Biochemist: How does a binder grip exposed, greasy side chains surrounded by lysines? That is the problem at this site on an RPW8 domain-containing protein from Trapa.

The target sequence is: MVGDGSILVLVKKSASCSTANFNSFDGDLVGFEDQFLVMAELVTGSVLGTLTSQLLLEVRNGVKTCIMFGSHLKCLESTLEYINPIVENMDASNYKEEILPLHKLMEDGTALVTKARGISIINIFQWKNYSAKMKKLESDILKFLNLYVIAVARDIRNLQDRVKDMQSQITNMYSAIEDMKLKIDDMHLAIIKLPI

The starting minibinder, of 89 residues, is: MTYLEIYKEILQNEEFIKLLKKLLEAAEEIEEDGEVDEDTFEVSDEFMDLLEDLFDELPDDDDFDPDDDDFDDEEYEKILMKMLEKNNQ

Predicted starting complex, target first:
Amino acid sequence: MVGDGSILVLVKKSASCSTANFNSFDGDLVGFEDQFLVMAELVTGSVLGTLTSQLLLEVRNGVKTCIMFGSHLKCLESTLEYINPIVENMDASNYKEEILPLHKLMEDGTALVTKARGISIINIFQWKNYSAKMKKLESDILKFLNLYVIAVARDIRNLQDRVKDMQSQITNMYSAIEDMKLKIDDMHLAIIKLPI
Amino acid sequence: MTYLEIYKEILQNEEFIKLLKKLLEAAEEIEEDGEVDEDTFEVSDEFMDLLEDLFDELPDDDDFDPDDDDFDDEEYEKILMKMLEKNNQ
């Protein structure tokens, strides 16, 4: 596993395209300093993050070369670019049921876009069929992302409610302390007034 | 209706042929330049909208499964070329 260098590798590839000391199949021999010793690339992407990046790559290639579906592919590209950091930070352990449909959508979506890119321009039946499927893919991605966001928001509200309850308990403790202080003051006054 | 009858019916639409011609010309340019431009995306959007409208006017018996290996490109290409020649002049 290459540590935290895979993002850096992509950035440096875009900055230099000739004999830059950067090439994925030359990973054994890389001139980038400490990245390979400690920095076997730190792979932190979830399986969903990997699947999302695969779909995004396929969509980007389609935007460049696919005449049909251009508007759908551009919209899908924008959506995937927007959600990619969200997907990478999703808590798979606590939200498995909300995340599993997104796994399937990213896998099925990649296959869909690959097939759409290969459709013969004269096959209008496939163009109609895949247009509908493209619209549904983007809609479904956003739908299940929203379900995840709603689940997280619900859990945040529950935590806020618990904090509010703790604050109320602290307020009650202060009130009880103030009441004890008043009682102590009353006892002091009563002691001072005692006849000998 | 058969796929062939549907294809012939849709090709009777003059606007459809006009948009398809633009897309075919764009496809030749992309083979030379390698990237789709923004004007082509606008044409393809109009084309897809028109295509949906035309299919909605047809009887609802179409099945466009990914298993459409029955589509004979050579036969449909001949029909398309005839319609393009008819409309070209």
């Amino acid at each position: 596993m290459v540590g935290d260098g895979s993002i850096l590798v992509l950035v440096k590839k875009s900055a230099s395209c000739s004999t830059a000391n950067f090439n994925s199949f030359d990973g054994d021999l890389v001139g980038f300093e400490d990245q390979f010793l400690v920095m076997a690339e730190l792979v932190t992407g979830s399986v969903l993050g990997t699947l999302t990046s695969q779909l995004l790559l396929e969509v980007r290639n389609g935007v460049k070369t696919c005449i049909m579906f251009g508007s759908h592919l551009k919209c899908l590209e924008s959506t995937l670019e927007y959600i990619n950091p969200i997907v990478e930070n999703m808590d798979a352990s606590n939200y498995k049921e909300e995340i599993l449909p997104l796994h399937k959508l990213m896998e099925d979506g990649t296959a869909l876009v690959t097939k759409a890119r290969g459709i013969s321009i004269i096959n209008i039946f496939q163009w109609k069929n895949y247009s509908a499927k493209m619209k549904k893919l983007e809609s479904d991605i956003l739908k299940f992302l929203n379900l995840y966001v709603i689940a997280v928001a619900r859990d945040i509200r529950n935590l806020q409610d618990r904090v509010k309850d703790m604050q109320s308990q602290i307020t009650n403790m202060y009130s009880a302390i103030e009441d004890m202080k008043l009682k102590i003051d009353d006892m002091h006054l009563a002691i001072i007034k005692l006849p000998i | 209706m058969t796929y062939l009858e549907i294809y012939k019916e849709i090709l009777q639409n003059e606007e459809f042929i006009k948009l398809l011609k633009k897309l075919l010309e764009a496809a030749e340019e992309i083979e030379e330049d390698g990237e789709v431009d923004e004007d082509t995306f606008e044409v393809s959007d109009e084309f897809m909208d028109l295509l949906e409208d035309l299919f909605d006017e047809l009887p609802d018996d179409d099945d466009f499964d990914p298993d459409d290996d029955d589509f004979d490109d050579e036969e449909y290409e001949k029909i398309l070329m005839k319609m393009l020649e008819k409309n070209n002049q």

Structural biologist: All structures and binding effects here are inferred by computation, not observed. The target offers nonpolar patches around I67 and M68 and from I121 to W127. The binder's third helix spans both, with its acidic residues reaching nearby lysines.

Biochemist: In the first round, does the binder swap F47Y sacrifice binding strength?

Structural biologist: No, predicted strength is about preserved. Either ring, on helix 3, rests against target M68. The new hydroxyl hydrogen-bonds to the backbone of target I121, perhaps only repaying the cost of leaving water. The start remains the running best.

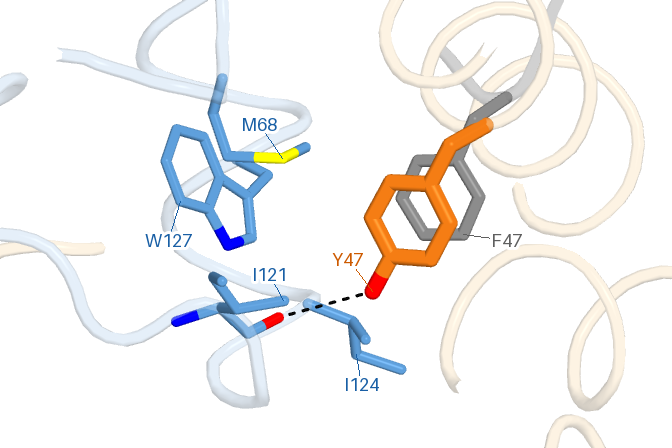
F47Y, with the old side chain gray, the new one orange, and target M68, I121, I124 and W127 blue. Each close-up shows one of several predicted models, with close polar atoms joined by dashes; a bond that most other predictions lack is treated as absent in the text.

Biochemist: Is binding enhanced by D45S?

Structural biologist: No, it is predicted to be essentially unaltered, so aspartate stays. On helix 3, D45 hydrogen-bonds to target S71, which serine only grazes. That bond seems to contribute little.

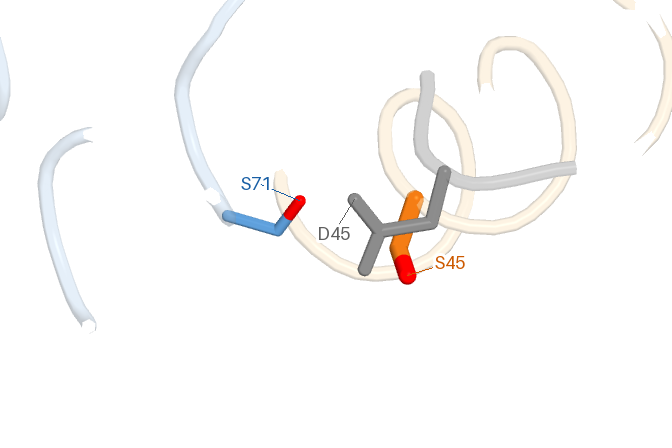
D45S beside target S71.

Biochemist: Does binding rise after L23A, G34P and F64L?

Structural biologist: No, predicted binding falls, and the swaps are dropped. Binder L23 on helix 2 covers target I67 and M68, while in the binder's loops G34 skims target K64 and T65, and F64 meets target F125. The variant cannot be placed reliably, so lost packing and a constrained loop are only possible causes.

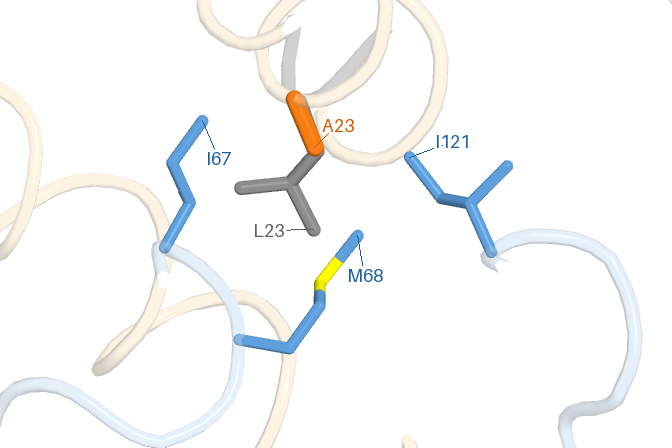
L23A with target I67, M68 and I121.

Biochemist: How does F55I affect the thermodynamic favourability of binding?

Structural biologist: It is about unaffected in the prediction, and F55 stays. From helix 3, the ring reaches target I124, F125 and K128; isoleucine retains only K128. Neighbouring binder residues may cover the patch well enough.

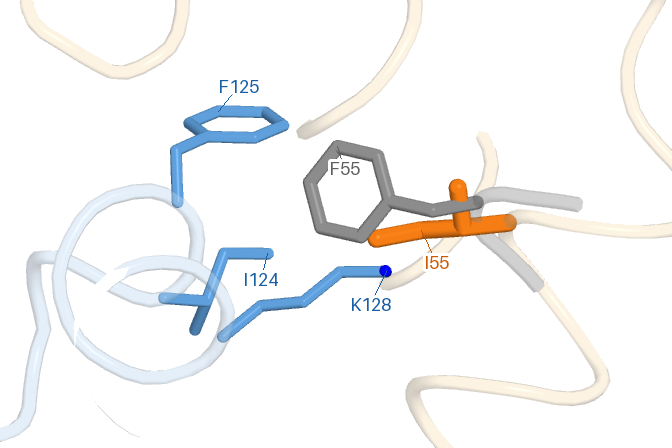
F55I with target I124, F125 and K128.

Biochemist: How does a variant with E52D, D68N and D73I compare with the running best?

Structural biologist: It probably matches it, and is not kept. The shorter acid at 52 on helix 3 switches its salt bridge from target K135 to K128. Binder loop position 68 has no lasting contact either way, and I73 on helix 4 keeps target I122 while adding S120.

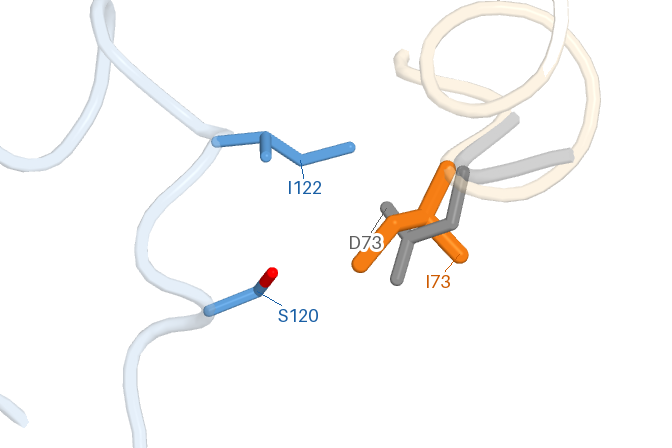
D73I with target S120 and I122.

Biochemist: Does the M48F variant bind more tightly?

Structural biologist: Yes, it is predicted to, and becomes the running best. On helix 3, methionine lies against target M68, F69, W127 and S131. Phenylalanine keeps these and adds H72. A rigid ring may suit this aromatic hollow, even though binder E38 loses its salt bridge to target K74.

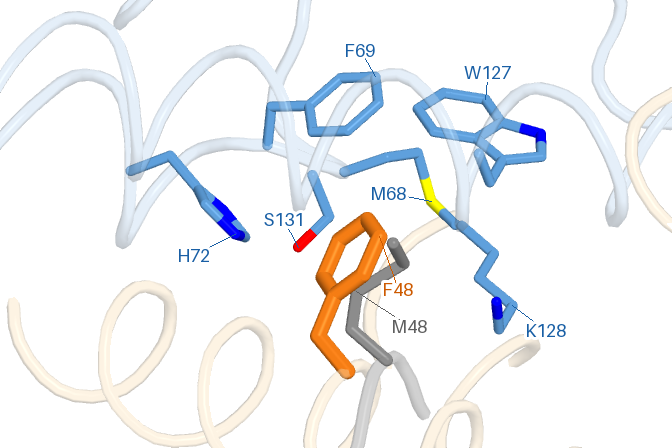
M48F among target M68, F69, H72, W127 and S131.

Biochemist: Does L51I sacrifice binding strength?

Structural biologist: Yes, predicted strength drops, so leucine stays. This helix 3 residue trades target K128 for I124 while keeping W127. Binder Y7 also loses target F125, although binder D45 regains its bond to target S71. Branching nearer the backbone may unsettle the surrounding packing.

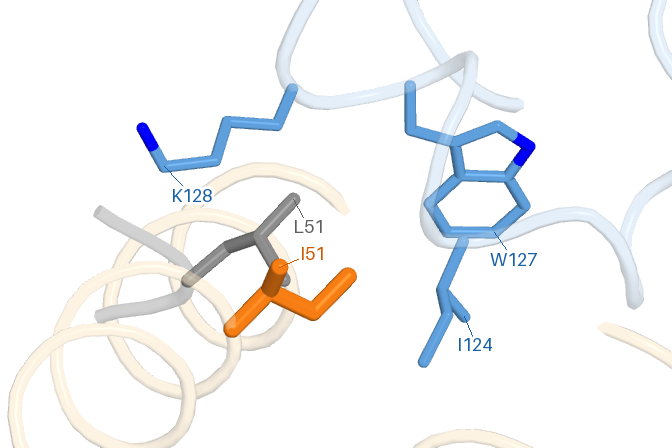
L51I with target I124, W127 and K128.

Biochemist: Is binding enhanced by D65F, E77V and L80V?

Structural biologist: No, modelled binding is essentially unaltered, and none is kept. Binder loop position 65, previously free, reaches target F125. Both valines on helix 4 retain target I122, but position 80 loses target I121. The binder shifts, and gains and losses seem to cancel.

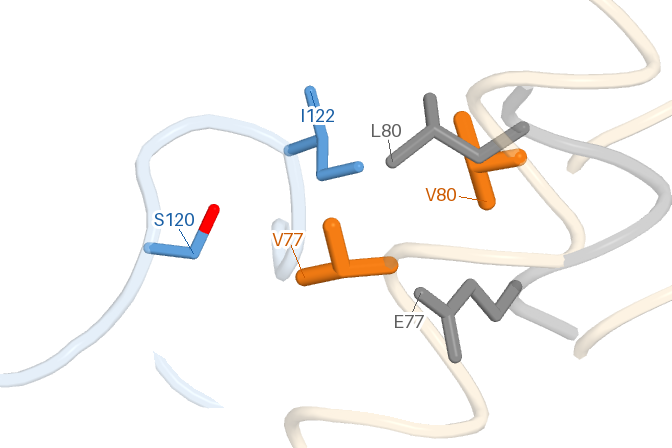
L80V and E77V near target S120 and I122, with the old binder laid onto the new pose.

Biochemist: Does binding rise after I6T, L20K and F55E?

Structural biologist: No, predicted binding falls steeply, and the set is discarded. Binder I6 on helix 1 meets target F125, L20 on helix 2 meets target M68 and I121, and F55 covers target I124, F125 and K128. No dependable arrangement emerges afterwards. Burying polar or charged groups there is plausibly costly, but no swap is isolated.

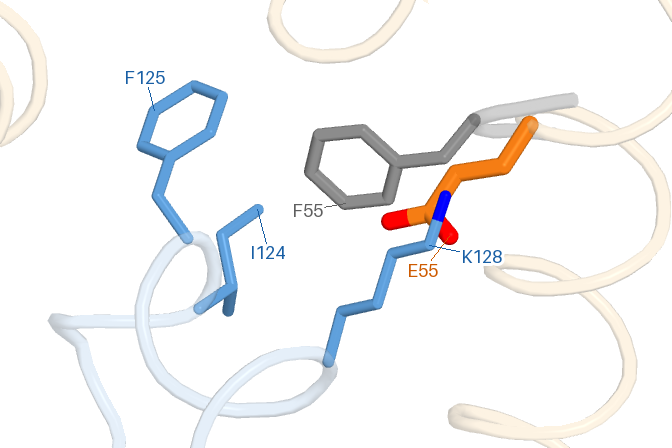
F55E with target I124, F125 and K128.

Biochemist: How does D45N affect the favourability of binding?

Structural biologist: It goes up in the prediction, so N45 joins F48 in the running best. Both aspartate and asparagine now merely brush target S71, so local contacts do not explain it. Elsewhere, binder Y76 gains target F125, while binder F48 loses target H72 and S131. Charge removal alone is doubtful, since serine brings no gain earlier.

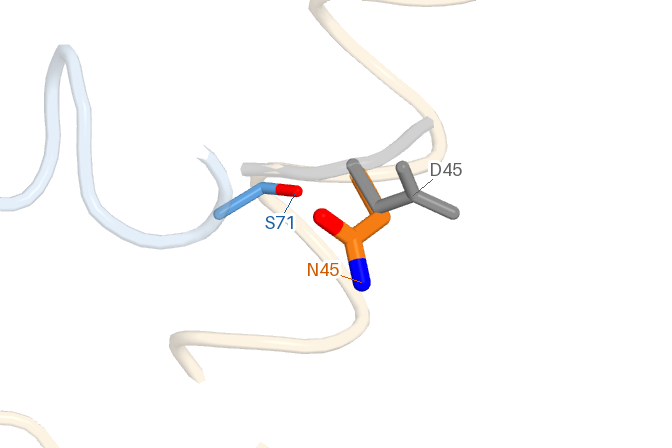
D45N beside target S71, with the old binder laid onto the new pose.

Biochemist: Evaluate Y76M against the running best.

Structural biologist: It probably performs about equally, so tyrosine stays. On helix 4, methionine keeps target F125 and exchanges I122 for N123. A flexible nonpolar chain can apparently stand in for the ring.

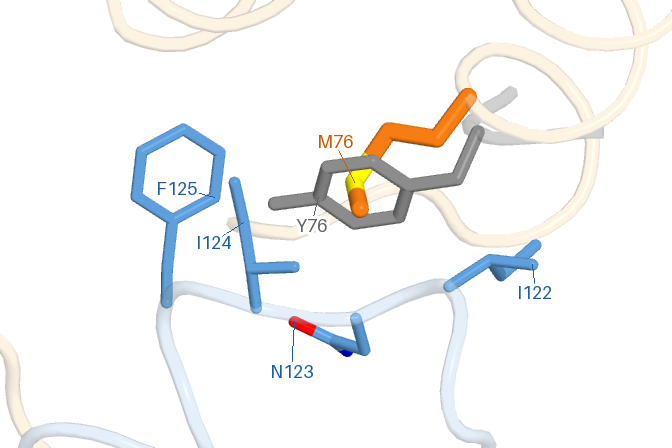
Y76M with target I122, N123 and F125.

Biochemist: With A27I, E35I and L80M, does the binder hold more tightly?

Structural biologist: Yes, tighter binding is predicted, and all three enter the running best. On helix 2, A27 hardly reaches target I67, whereas isoleucine bridges I67 and I121. Binder loop position 35 loosens its contact with target K64, and position 80 moves from target I122 to I124 and F125. Better nonpolar coverage may outweigh binder Y7's lost hydrogen bond to the target I122 backbone, though credit cannot be divided.

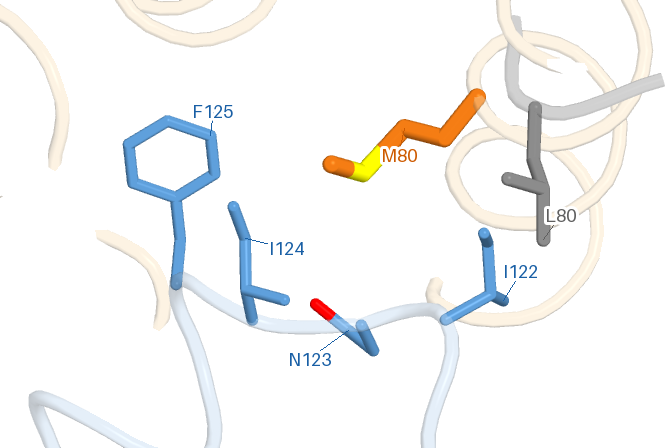
L80M with target I122, I124 and F125, with the old binder laid onto the new pose.

Biochemist: Does D69E sacrifice binding strength?

Structural biologist: No, computed strength is about preserved, and D69 stays. Neither acid in this binder loop engages the target consistently, so the added length has little to act on.

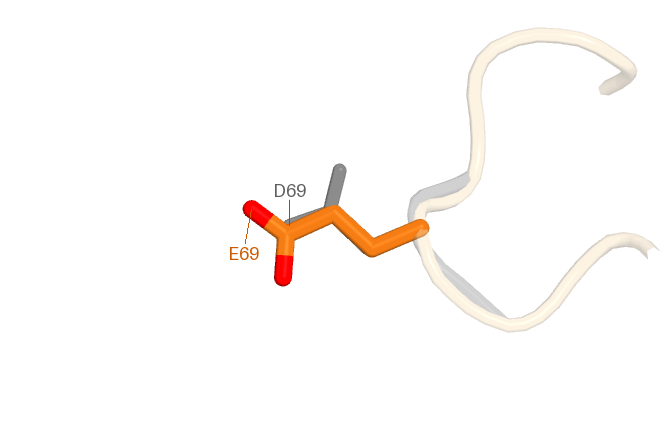
D69E, with no target residue close enough to be drawn.

Biochemist: Is binding enhanced by L20K, F55I and Y76M?

Structural biologist: No, it is predicted to be greatly diminished, and the swaps are rejected. In the running best, L20 meets target I121, while binder F55 and Y76 both touch target F125. The variant has no trustworthy placement. F55I and Y76M are each tolerated in earlier rounds, so suspicion falls on lysine's charge, although combined packing losses could matter.

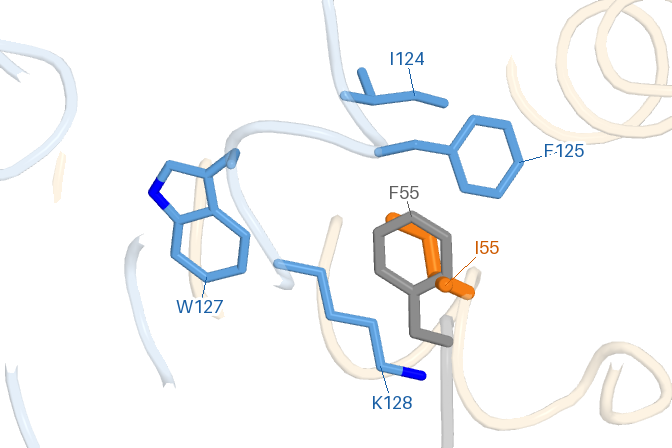
F55I with target I124, F125, W127 and K128.

Biochemist: Does binding rise after F48T?

Structural biologist: No, predicted binding stays about flat, and F48 remains. Threonine keeps target M68 and W127 but loses I121. Binder F47 picks up target M68, and binder I10 and F16 reach target I124, perhaps compensating. Despite its earlier benefit, the ring appears dispensable in this background.

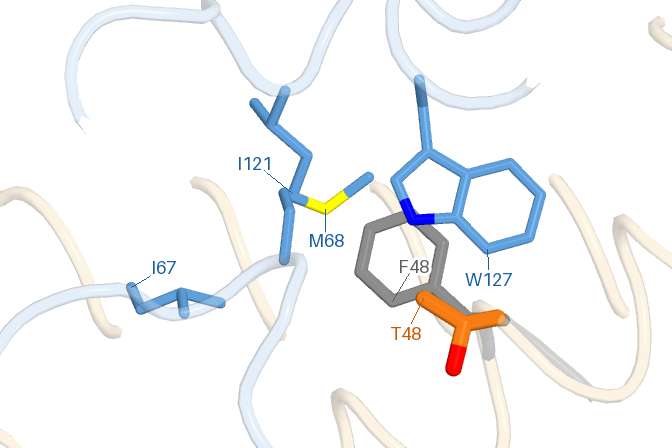
F48T with target M68, I121 and W127.

Biochemist: How do Y3I, E77Y and M80N affect the favourability of binding?

Structural biologist: It goes down sharply in the prediction, so none is kept. Position 3 on helix 1 still touches target F125. Binder Y77 keeps target I122 but lacks glutamate's hydrogen bond to target N123. Binder N80 leaves target I124 and F125 to bond with the I122 backbone, perhaps a poor exchange for nonpolar cover, though any of the swaps could contribute.

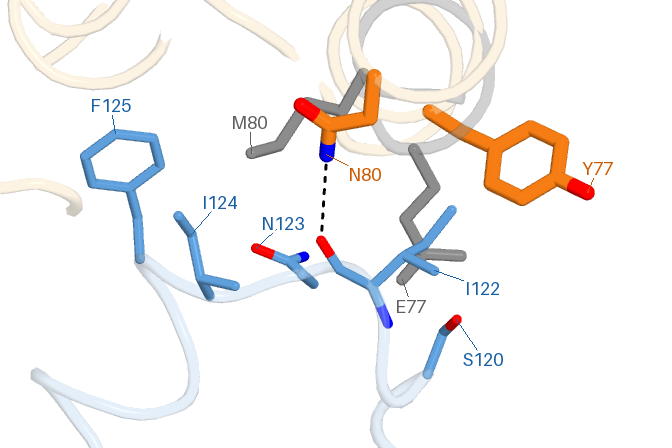
M80N and E77Y with target I122, N123, I124 and F125.

Biochemist: Evaluate L23M, F48T and L84R against the running best.

Structural biologist: The variant probably underperforms by a wide margin and is set aside. Binder M23 keeps target I121 and adds I67, while T48 retains only target W127. On helix 4, R84 loses leucine's glancing contact with target I122. Polar links from binder D60 to target K128 and binder D67 to target N129 also vanish. Since F48T alone is tolerated, the other swaps or the combination seem responsible.

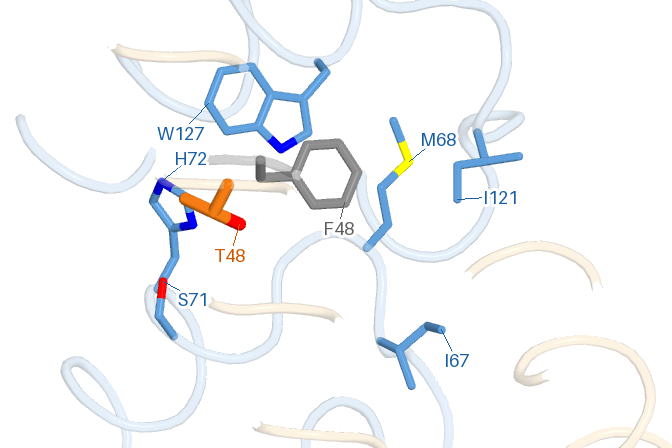
F48T with target I67, M68, I121 and W127.

Biochemist: Which design is best overall?

Structural biologist: The one carrying A27I, E35I, D45N, M48F and L80M. It is predicted to bind far better than the start, with a confidently modelled interface.

Its sequence is: MTYLEIYKEILQNEEFIKLLKKLLEAIEEIEEDGIVDEDTFEVSNEFFDLLEDLFDELPDDDDFDPDDDDFDDEEYEKIMMKMLEKNNQ

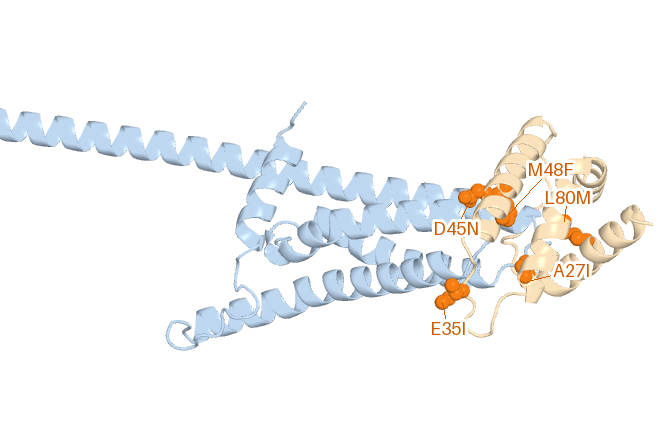
The final complex, with the target pale blue, the binder pale orange and side chains that differ from the start as orange spheres.

Biochemist: What does this target want from a binder?

Structural biologist: The predictions favour broad nonpolar coverage. Binder L20, L23, L24, I27 and F47 surround target I121, and binder F48 meets target M68 and W127. Binder Y3, I6, Y7, L51, F55, F64, Y76 and M80 enclose the patch formed by target I124 and F125. Shape matters on the binder: leucine is preferred to isoleucine at 51, and phenylalanine to methionine at 48, although threonine later serves there too.

Around that core, the favoured design pairs binder E52, D60 and D67 with target K135, K128 and K133. Binder V36 and S44 hydrogen-bond to the target backbone, and binder D73 and E77 to target N123. Asparagine is favoured at binder position 45, for unclear reasons.

The predictions argue against charge at binder position 20 and against shrinking several nonpolar contacts at once or making them polar, though those warnings come from combined swaps. An extra hydrogen bond or contact does not by itself promise tighter predicted binding.